A nanobody against an XRE family regulator

The surface this nanobody covers is made of short stretches of helix and a connecting loop, with charged side chains scattered among nonpolar ones. It belongs to a DNA-binding XRE family transcriptional regulator from Flavobacteriales, and the sequence shown may be just one domain of that protein.

Target: MQILRLKEVLAEKNIKSKKLAELVSVTEASISNLVKGDSLPRKDLLIAIAKALDVDVRDLFISTKESVSERIFIQNEDGSFKPIGEIEVRH

Starting nanobody: QLQLVESGGGLVQAGGSMRLSCAASRNIIDDVMGWHRQAPGKQRELVAKILDTLTNYADSVKGRFTISRDNTKNTVYLQMNSLKVEDTAVYYCAAYDFGTDLEYWGQGTQVTVSS

In silico complex, binder last:
Amino acid sequence: MQILRLKEVLAEKNIKSKKLAELVSVTEASISNLVKGDSLPRKDLLIAIAKALDVDVRDLFISTKESVSERIFIQNEDGSFKPIGEIEVRH
Amino acid sequence: QLQLVESGGGLVQAGGSMRLSCAASRNIIDDVMGWHRQAPGKQRELVAKILDTLTNYADSVKGRFTISRDNTKNTVYLQMNSLKVEDTAVYYCAAYDFGTDLEYWGQGTQVTVSS
Repeated sequence: MQILRLKEVLAEKNIKSKKLAELVSVTEASISNLVKGDSLPRKDLLIAIAKALDVDVRDLFISTKESVSERIFIQNEDGSFKPIGEIEVRH
Repeated sequence: QLQLVESGGGLVQAGGSMRLSCAASRNIIDDVMGWHRQAPGKQRELVAKILDTLTNYADSVKGRFTISRDNTKNTVYLQMNSLKVEDTAVYYCAAYDFGTDLEYWGQGTQVTVSS
């Protein structure tokens, strides 16, 4: 079961596997194993990957809890509501 | 090894629609699939890409083009609406495999938009 979303983050950031390997000073084979879900990175490598991709460490993992998006509103002076964003609600 | 074959190109009037297809020779579920185009005298540019449900588009085509895929047919599509003369180019299907860092390209299909 794959619990890393590394390839999704790489795709979002337009970063290829070779470039990540260079940025964090590991082999392409090491990155390949992480992308395939054959291994998990050690703490120091995990932190280095998050820094290199400019994401939080938790963004490198799938969510294992159920969540739902809720709309956030503010109330105008006339009593009507204006949407200003969303928040995830997790169990 | 991955082979990509594009189809669906041709001549269309401005404002029209066209759908390109890219048939892959293997399962593409784990690849970043994309469409690129190259107009005469210009560099090849990314048009759209897809990984699973994650899509990305060039600014020049947002709202007009839609990338999609059918994993049961190993096929990627580009639906092109509201076509403009500047969309005239050779369109290439591409795949990128993060596991091997290998990039694969089709031979391209010509799209010509006439005014």

All structures here are predicted, and every verdict on binding is computed from them rather than measured. Residues are numbered sequentially along each chain, not by an antibody scheme. The starting design, which has no reliable predicted placement on the target, is the first running best.

Round 1 makes an edit in each of the binder's three recognition loops: Asp30→Trp in CDR1, Leu51→Tyr in CDR2 and Gly99→Glu in CDR3. The old residues have no contacts that can be trusted. Seemingly, the variant's predicted affinity is lower than that of the running best. It has no reliable placement either, so contacts cannot explain the drop.

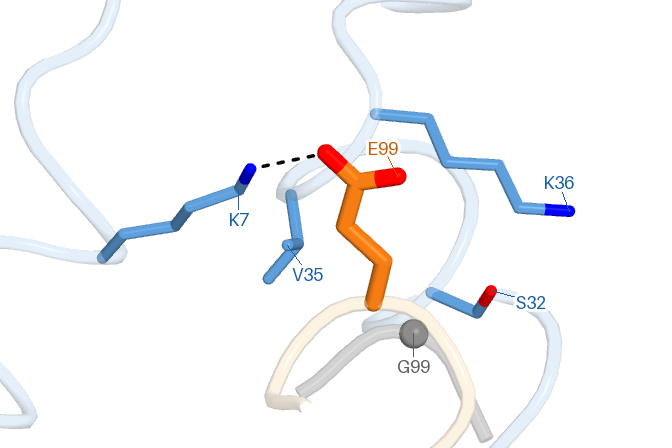
Binder edit Gly99→Glu, with the old residue in gray, the new in orange, and target Lys7, Ser32, Val35 and Lys36 in blue. In every panel, a dashed line is a polar contact in that particular model; only those that persist from model to model count as bonds in the text.

Round 2 returns to the start for Leu54→Phe, Tyr96→Asp and Gly99→His, again at positions without established contacts. Predicted affinity decreases. The binder's position remains uncertain, leaving no structural reason to offer, and the starting design stays.

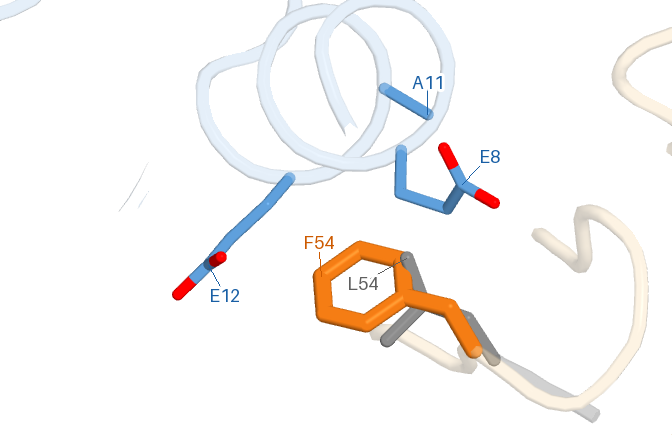
Binder edit Leu54→Phe with target Glu8, Ala11 and Glu12.

Round 3 pairs Ile28→Val in CDR1 with Lys49→His in CDR2, where neither old residue has a known partner. The model suggests that these edits leave affinity higher than before, and both are carried forward. The binder now has a defined position. Its His49 hydrogen bonds to the backbone of target Ala11 and rests against Ala11 and Asn14, while its Val28 makes no consistent contact. A compact polar ring may suit this spot where helix gives way to loop, but neither edit can take the credit alone.

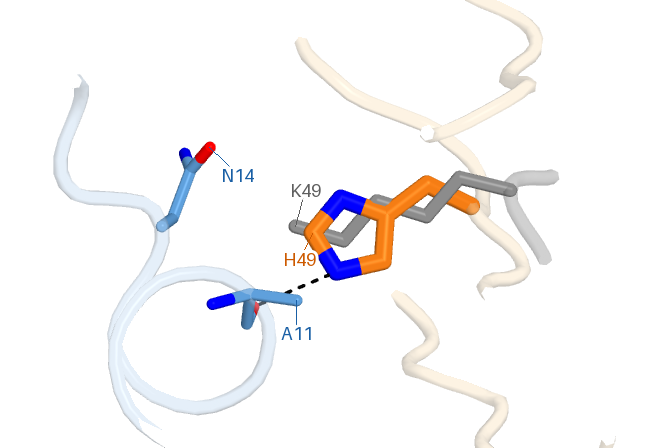
Binder edit Lys49→His with target Ala11 and Asn14.

Round 4 tries Gly99→Gln and Asp101→Leu in CDR3. The backbone of Gly99 hydrogen bonds to target Ser32. Asp101 lies against target Lys18 and hydrogen bonds to its backbone, close to the like charge of target Glu28. The variant's predicted affinity appears far lower, and it is dropped. Its placement is unreliable. Leucine removes the charge repulsion but also the side chain's ability to hydrogen bond, possibly a poor trade, though the glutamine may contribute.

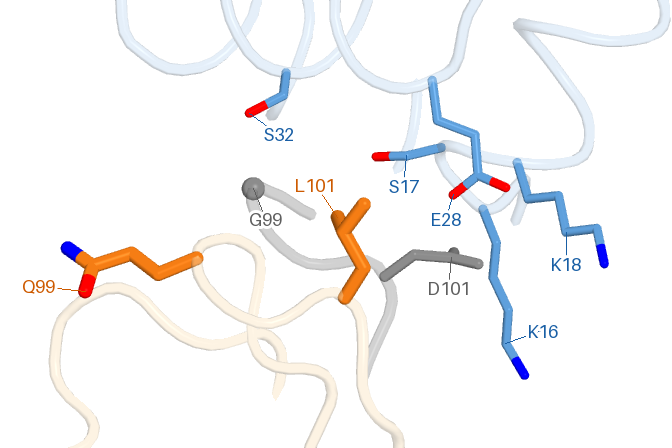
Binder edits Asp101→Leu and Gly99→Gln, laid onto the earlier pose, with target Lys18, Glu28 and Ser32.

Round 5 combines Leu51→Lys, Leu54→Glu and Asp101→Trp. Leu51 sits against target Lys7, Glu8 and Ala11, Leu54 against target Glu8 and Glu12, and Asp101 against target Lys18. Computed affinity decreases sharply, so the running best stands. No dependable contacts emerge. A glutamate at 54 would face two acidic target residues, and tryptophan may be too bulky for the aspartate's place, but these effects cannot be separated.

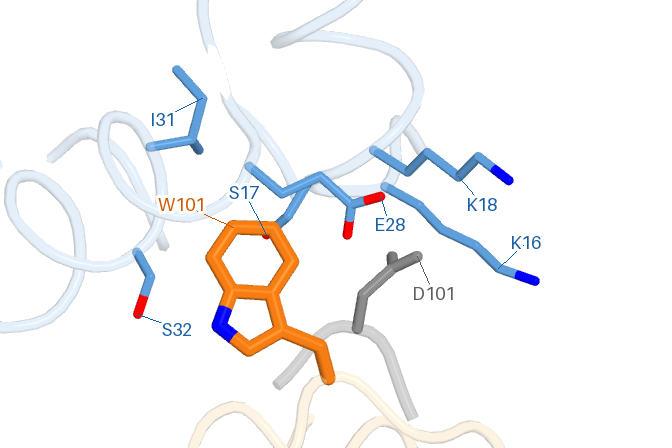
Binder edit Asp101→Trp, laid onto the earlier pose, with target Ser17, Lys18 and Glu28.

Round 6 makes Asp31→Tyr and His49→Lys. Asp31 has no regular partner, while His49 meets target Ala11 and Asn14. The model suggests that affinity stays about where it was, and the edits are not kept. Tyr31 finds no lasting contact. Lys49 preserves the bond to the Ala11 backbone and adds one to Asn14, but binder Leu51 loses touch with Ala11, and binder Asn56 loses its bond to the backbone of target Glu12. Gains and losses may cancel. Histidine is evidently not the only workable residue at 49.

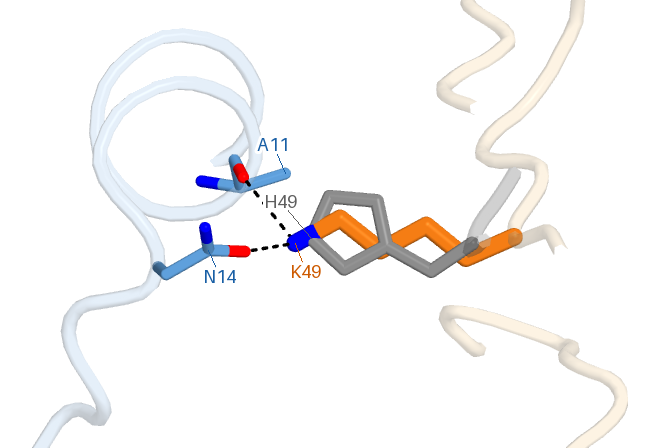
Binder edit His49→Lys with target Ala11 and Asn14.

Round 7 brings Tyr96→Glu and Asp101→Gln. Tyr96 lies along target Lys16 and hydrogen bonds to the backbone of Ser17, and Asp101 bonds to the backbone of neighboring Lys18. Predicted affinity comes out far below that of the running best, which is retained. The variant has no convincing placement. Glutamate might look like a good partner for lysine, but the original side chains probably offer a fit to the target's backbone that charge alone cannot replace.

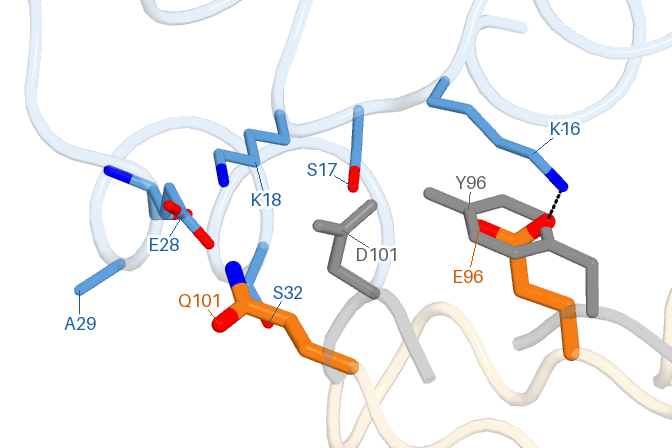
Binder edits Asp101→Gln and Tyr96→Glu with target Lys16, Ser17, Lys18 and Glu28.

Round 8 tests Phe98→Trp and Gly99→Lys. Phe98 nestles among target Lys7, Leu10, Ala11 and Val35, with its backbone bonded to Ser17, and Gly99 bonds to target Ser32. Modelled affinity falls steeply, and both edits are discarded. The binder no longer settles in a clear position. Tryptophan may overfill the largely nonpolar pocket, and lysine would add positive charge to a region already rich in it.

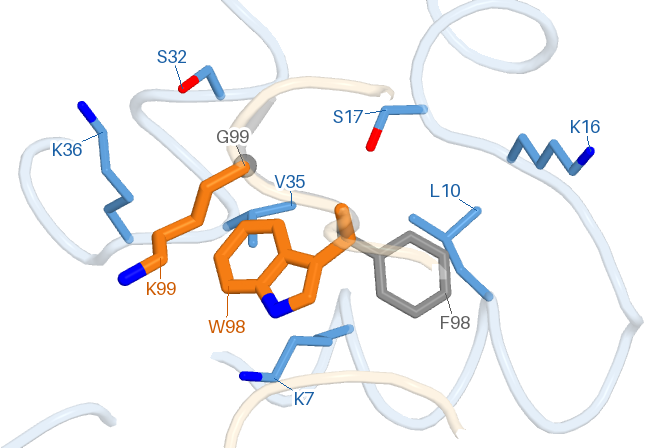
Binder edits Phe98→Trp and Gly99→Lys, laid onto the earlier pose, with target Lys7, Leu10, Ser32, Val35 and Lys36.

Round 9 introduces Val32→Ile, Leu51→Ile and Gly99→Asp. Binder Val32 only grazes target Ala11, Leu51 covers target Lys7, Glu8 and Ala11, and Gly99 bonds to target Ser32. The model suggests that affinity ends up far lower, so nothing is kept. Without a trustworthy placement, the cause is open: isoleucine's branching near the backbone could spoil the fit at 51, or a charge could be unwelcome at 99.

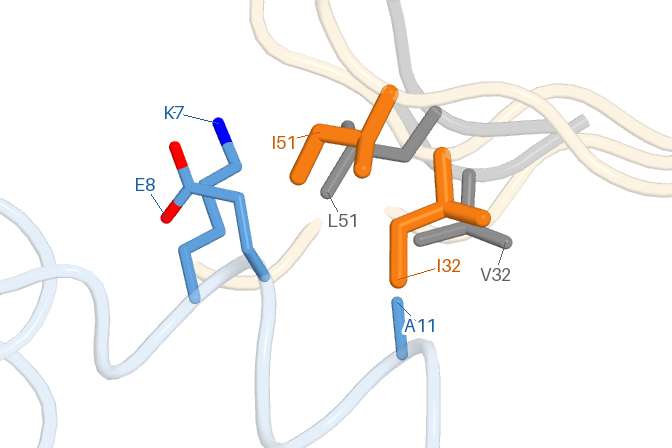
Binder edits Leu51→Ile and Val32→Ile with target Lys7, Glu8 and Ala11.

Round 10 combines Asp31→Tyr, Gly99→Pro and Leu102→Glu. Of the old residues, only Gly99 has a steady contact, its backbone bond to target Ser32. Seemingly, the variant's predicted affinity is far higher, and it becomes the running best. Pro99 keeps that bond and adds contact with target Val35 and Lys36, while Tyr31 and Glu102 have no consistent partners. Proline's ring offers nonpolar surface to valine and to the hydrocarbon stem of lysine, and it may also stiffen CDR3. That is a plausible explanation, although no variant isolates it.

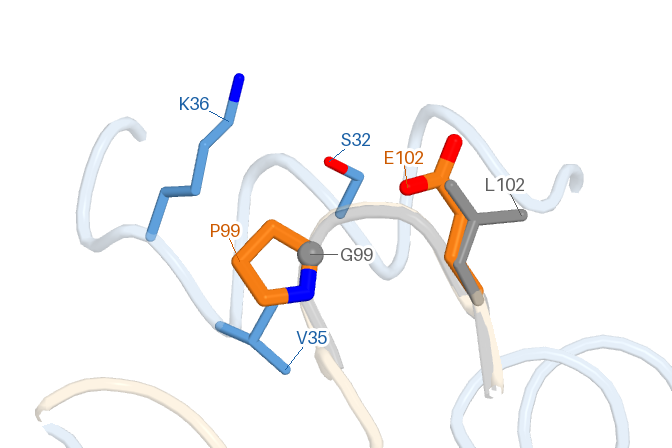
Binder edits Gly99→Pro and Leu102→Glu with target Ser32, Val35 and Lys36.

Round 11 makes Tyr96→Glu and Phe98→Glu. Tyr96 leans on target Lys16 and now hydrogen bonds to both the backbone and side chain of Ser17. Phe98 occupies the pocket by target Leu10 and Val35. Expected affinity decreases greatly, and the running best is unchanged. The placement becomes uncertain, probably because both rings are gone and a charge would be costly to bury among nonpolar side chains.

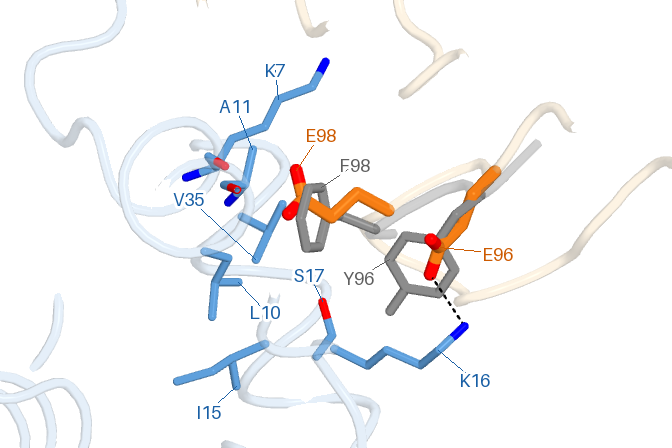
Binder edits Phe98→Glu and Tyr96→Glu with target Leu10, Lys16, Ser17 and Val35.

Round 12 tries His49→Lys and Tyr96→Lys. His49 touches target Ala11 and Asn14, and Tyr96 touches target Lys16 and Ser17. The model puts affinity far lower than before, and the edits are set aside. New contacts cannot be read reliably. Since lysine at 49 is tolerated in round 6, suspicion falls on position 96, where a ring gives way to a positive charge beside target Lys16.

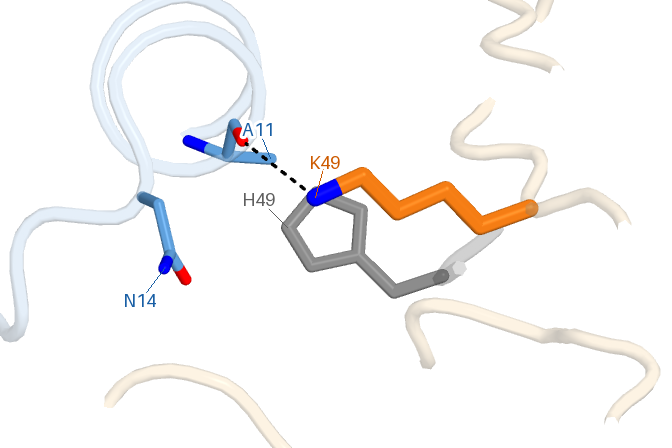
Binder edit His49→Lys alongside target Ala11 and Asn14.

Round 13 pairs Asn56→Ile with Tyr96→Trp. Asn56 hydrogen bonds to the backbone of target Ala11 and Glu12, while Tyr96 engages target Lys16 and Ser17. This variant's computed affinity looks far lower, and it is not adopted. It has no well-defined position. Isoleucine cannot supply asparagine's side-chain hydrogen bonds, and tryptophan, though aromatic, lacks tyrosine's hydroxyl. Either loss could matter.

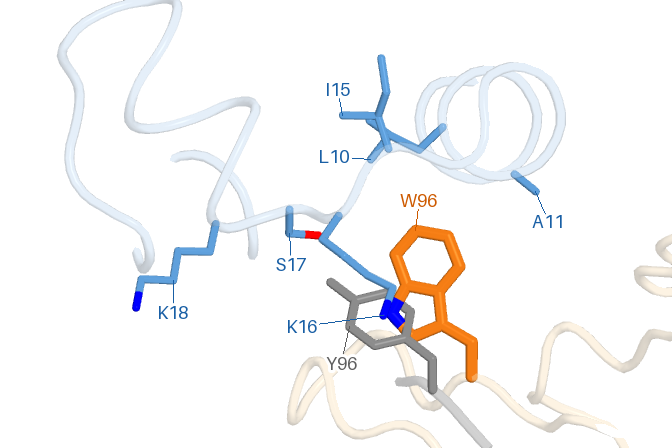
Binder edit Tyr96→Trp with target Ile15, Lys16, Ser17 and Lys18.

Round 14 tests Val32→Leu and Glu103→Asp. Binder Val32 has no steady contact at this stage, and Glu103 forms a salt bridge with target Lys16. Predicted affinity increases, and both edits join the running best. Leu32 just brushes target Ala11, Asp103 keeps the salt bridge, and binder Asn56 gives up its bond to the Ala11 backbone. The shorter acid may hold the lysine with less flexibility to lose, but the contacts do not clearly explain the gain.

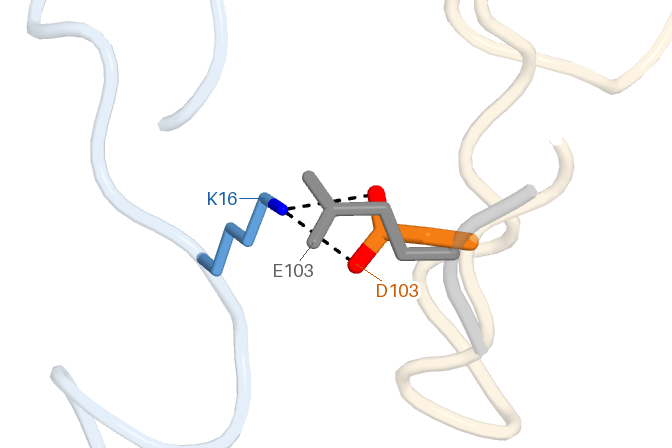
Binder edit Glu103→Asp with target Lys16.

Round 15 brings His49→Trp and Asp103→Gln. His49 sits against target Ala11 and Asn14, and Asp103 pairs with target Lys16. The model suggests that these edits leave affinity far lower, so neither is kept. The binder's placement is again in doubt. Neutral glutamine cannot form a salt bridge, and tryptophan may crowd a spot that accepts histidine or flexible lysine.

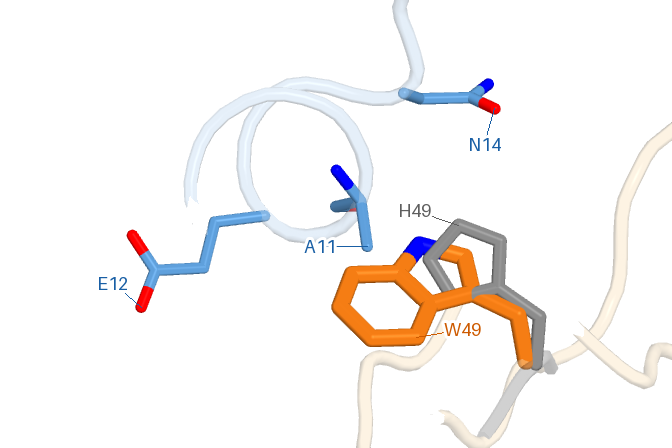
Binder edit His49→Trp, laid onto the earlier pose, with target Ala11, Glu12 and Asn14.

Round 16 makes Leu32→Met and Phe98→Glu. Leu32 skims target Ala11, while Phe98 is surrounded by target Lys7, Leu10, Ala11 and Val35. Predicted affinity appears far lower than that of the running best, and the variant is dropped. No reliable placement remains. As in round 11, exchanging the phenyl ring for a charge is a likely cause, though methionine's share is unknown.

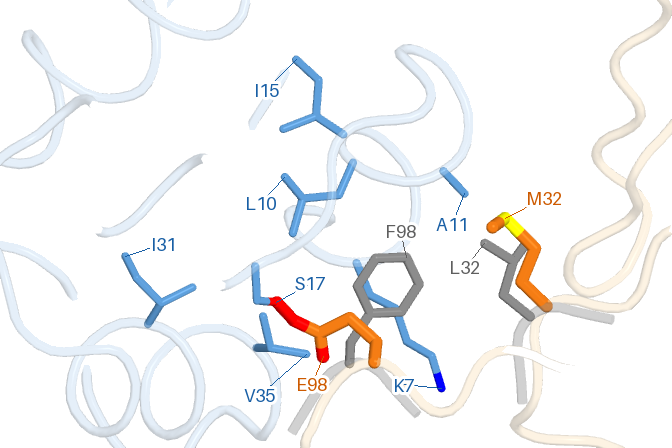
Binder edits Phe98→Glu and Leu32→Met with target Lys7, Leu10, Ala11 and Val35.

The best design overall is the one from round 14, carrying Ile28→Val, Asp31→Tyr, Val32→Leu, Lys49→His, Gly99→Pro, Leu102→Glu and Glu103→Asp. Its interface is modelled with confidence, and its predicted affinity is far above that of the start.

Final nanobody: QLQLVESGGGLVQAGGSMRLSCAASRNVIDYLMGWHRQAPGKQRELVAHILDTLTNYADSVKGRFTISRDNTKNTVYLQMNSLKVEDTAVYYCAAYDFPTDEDYWGQGTQVTVSS

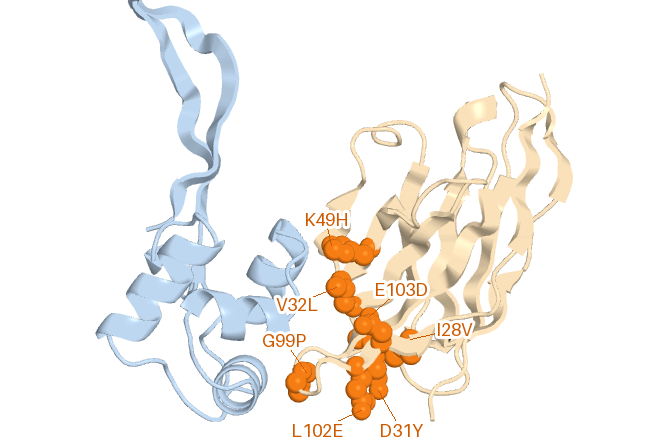
The whole final complex, with the target in pale blue, the binder in pale orange and side chains that differ from the start as orange spheres.

Against this target, the predictions favor a CDR3 that combines close-fitting rings with polar links. Binder Phe98 fills the pocket formed by target Lys7, Leu10, Ala11 and Val35, and a compact Pro99 meets target Ser32, Val35 and Lys36. Tyr96 offers a ring to target Lys16 and a hydrogen bond to the Ser17 backbone. Asp101 reaches the backbone of target Lys18, and an acid at 103 pairs with target Lys16. In CDR2, they favor leucines at 51 and 54 against the target helix running from Lys7 to Glu12, flanked by hydrogen bonders: histidine or perhaps lysine at 49, and asparagine at 56.

The predictions disfavor variants that put charges at 51, 54, 96, 98 or 99, tryptophan at 49, 96, 98 or 101, or neutral residues in place of the acids at 101 and 103. Because the edits always come in groups, each of these preferences is an inference. Together they suggest that, for all its lysines and glutamates, this surface is best served by keeping nonpolar fit and backbone hydrogen bonds intact.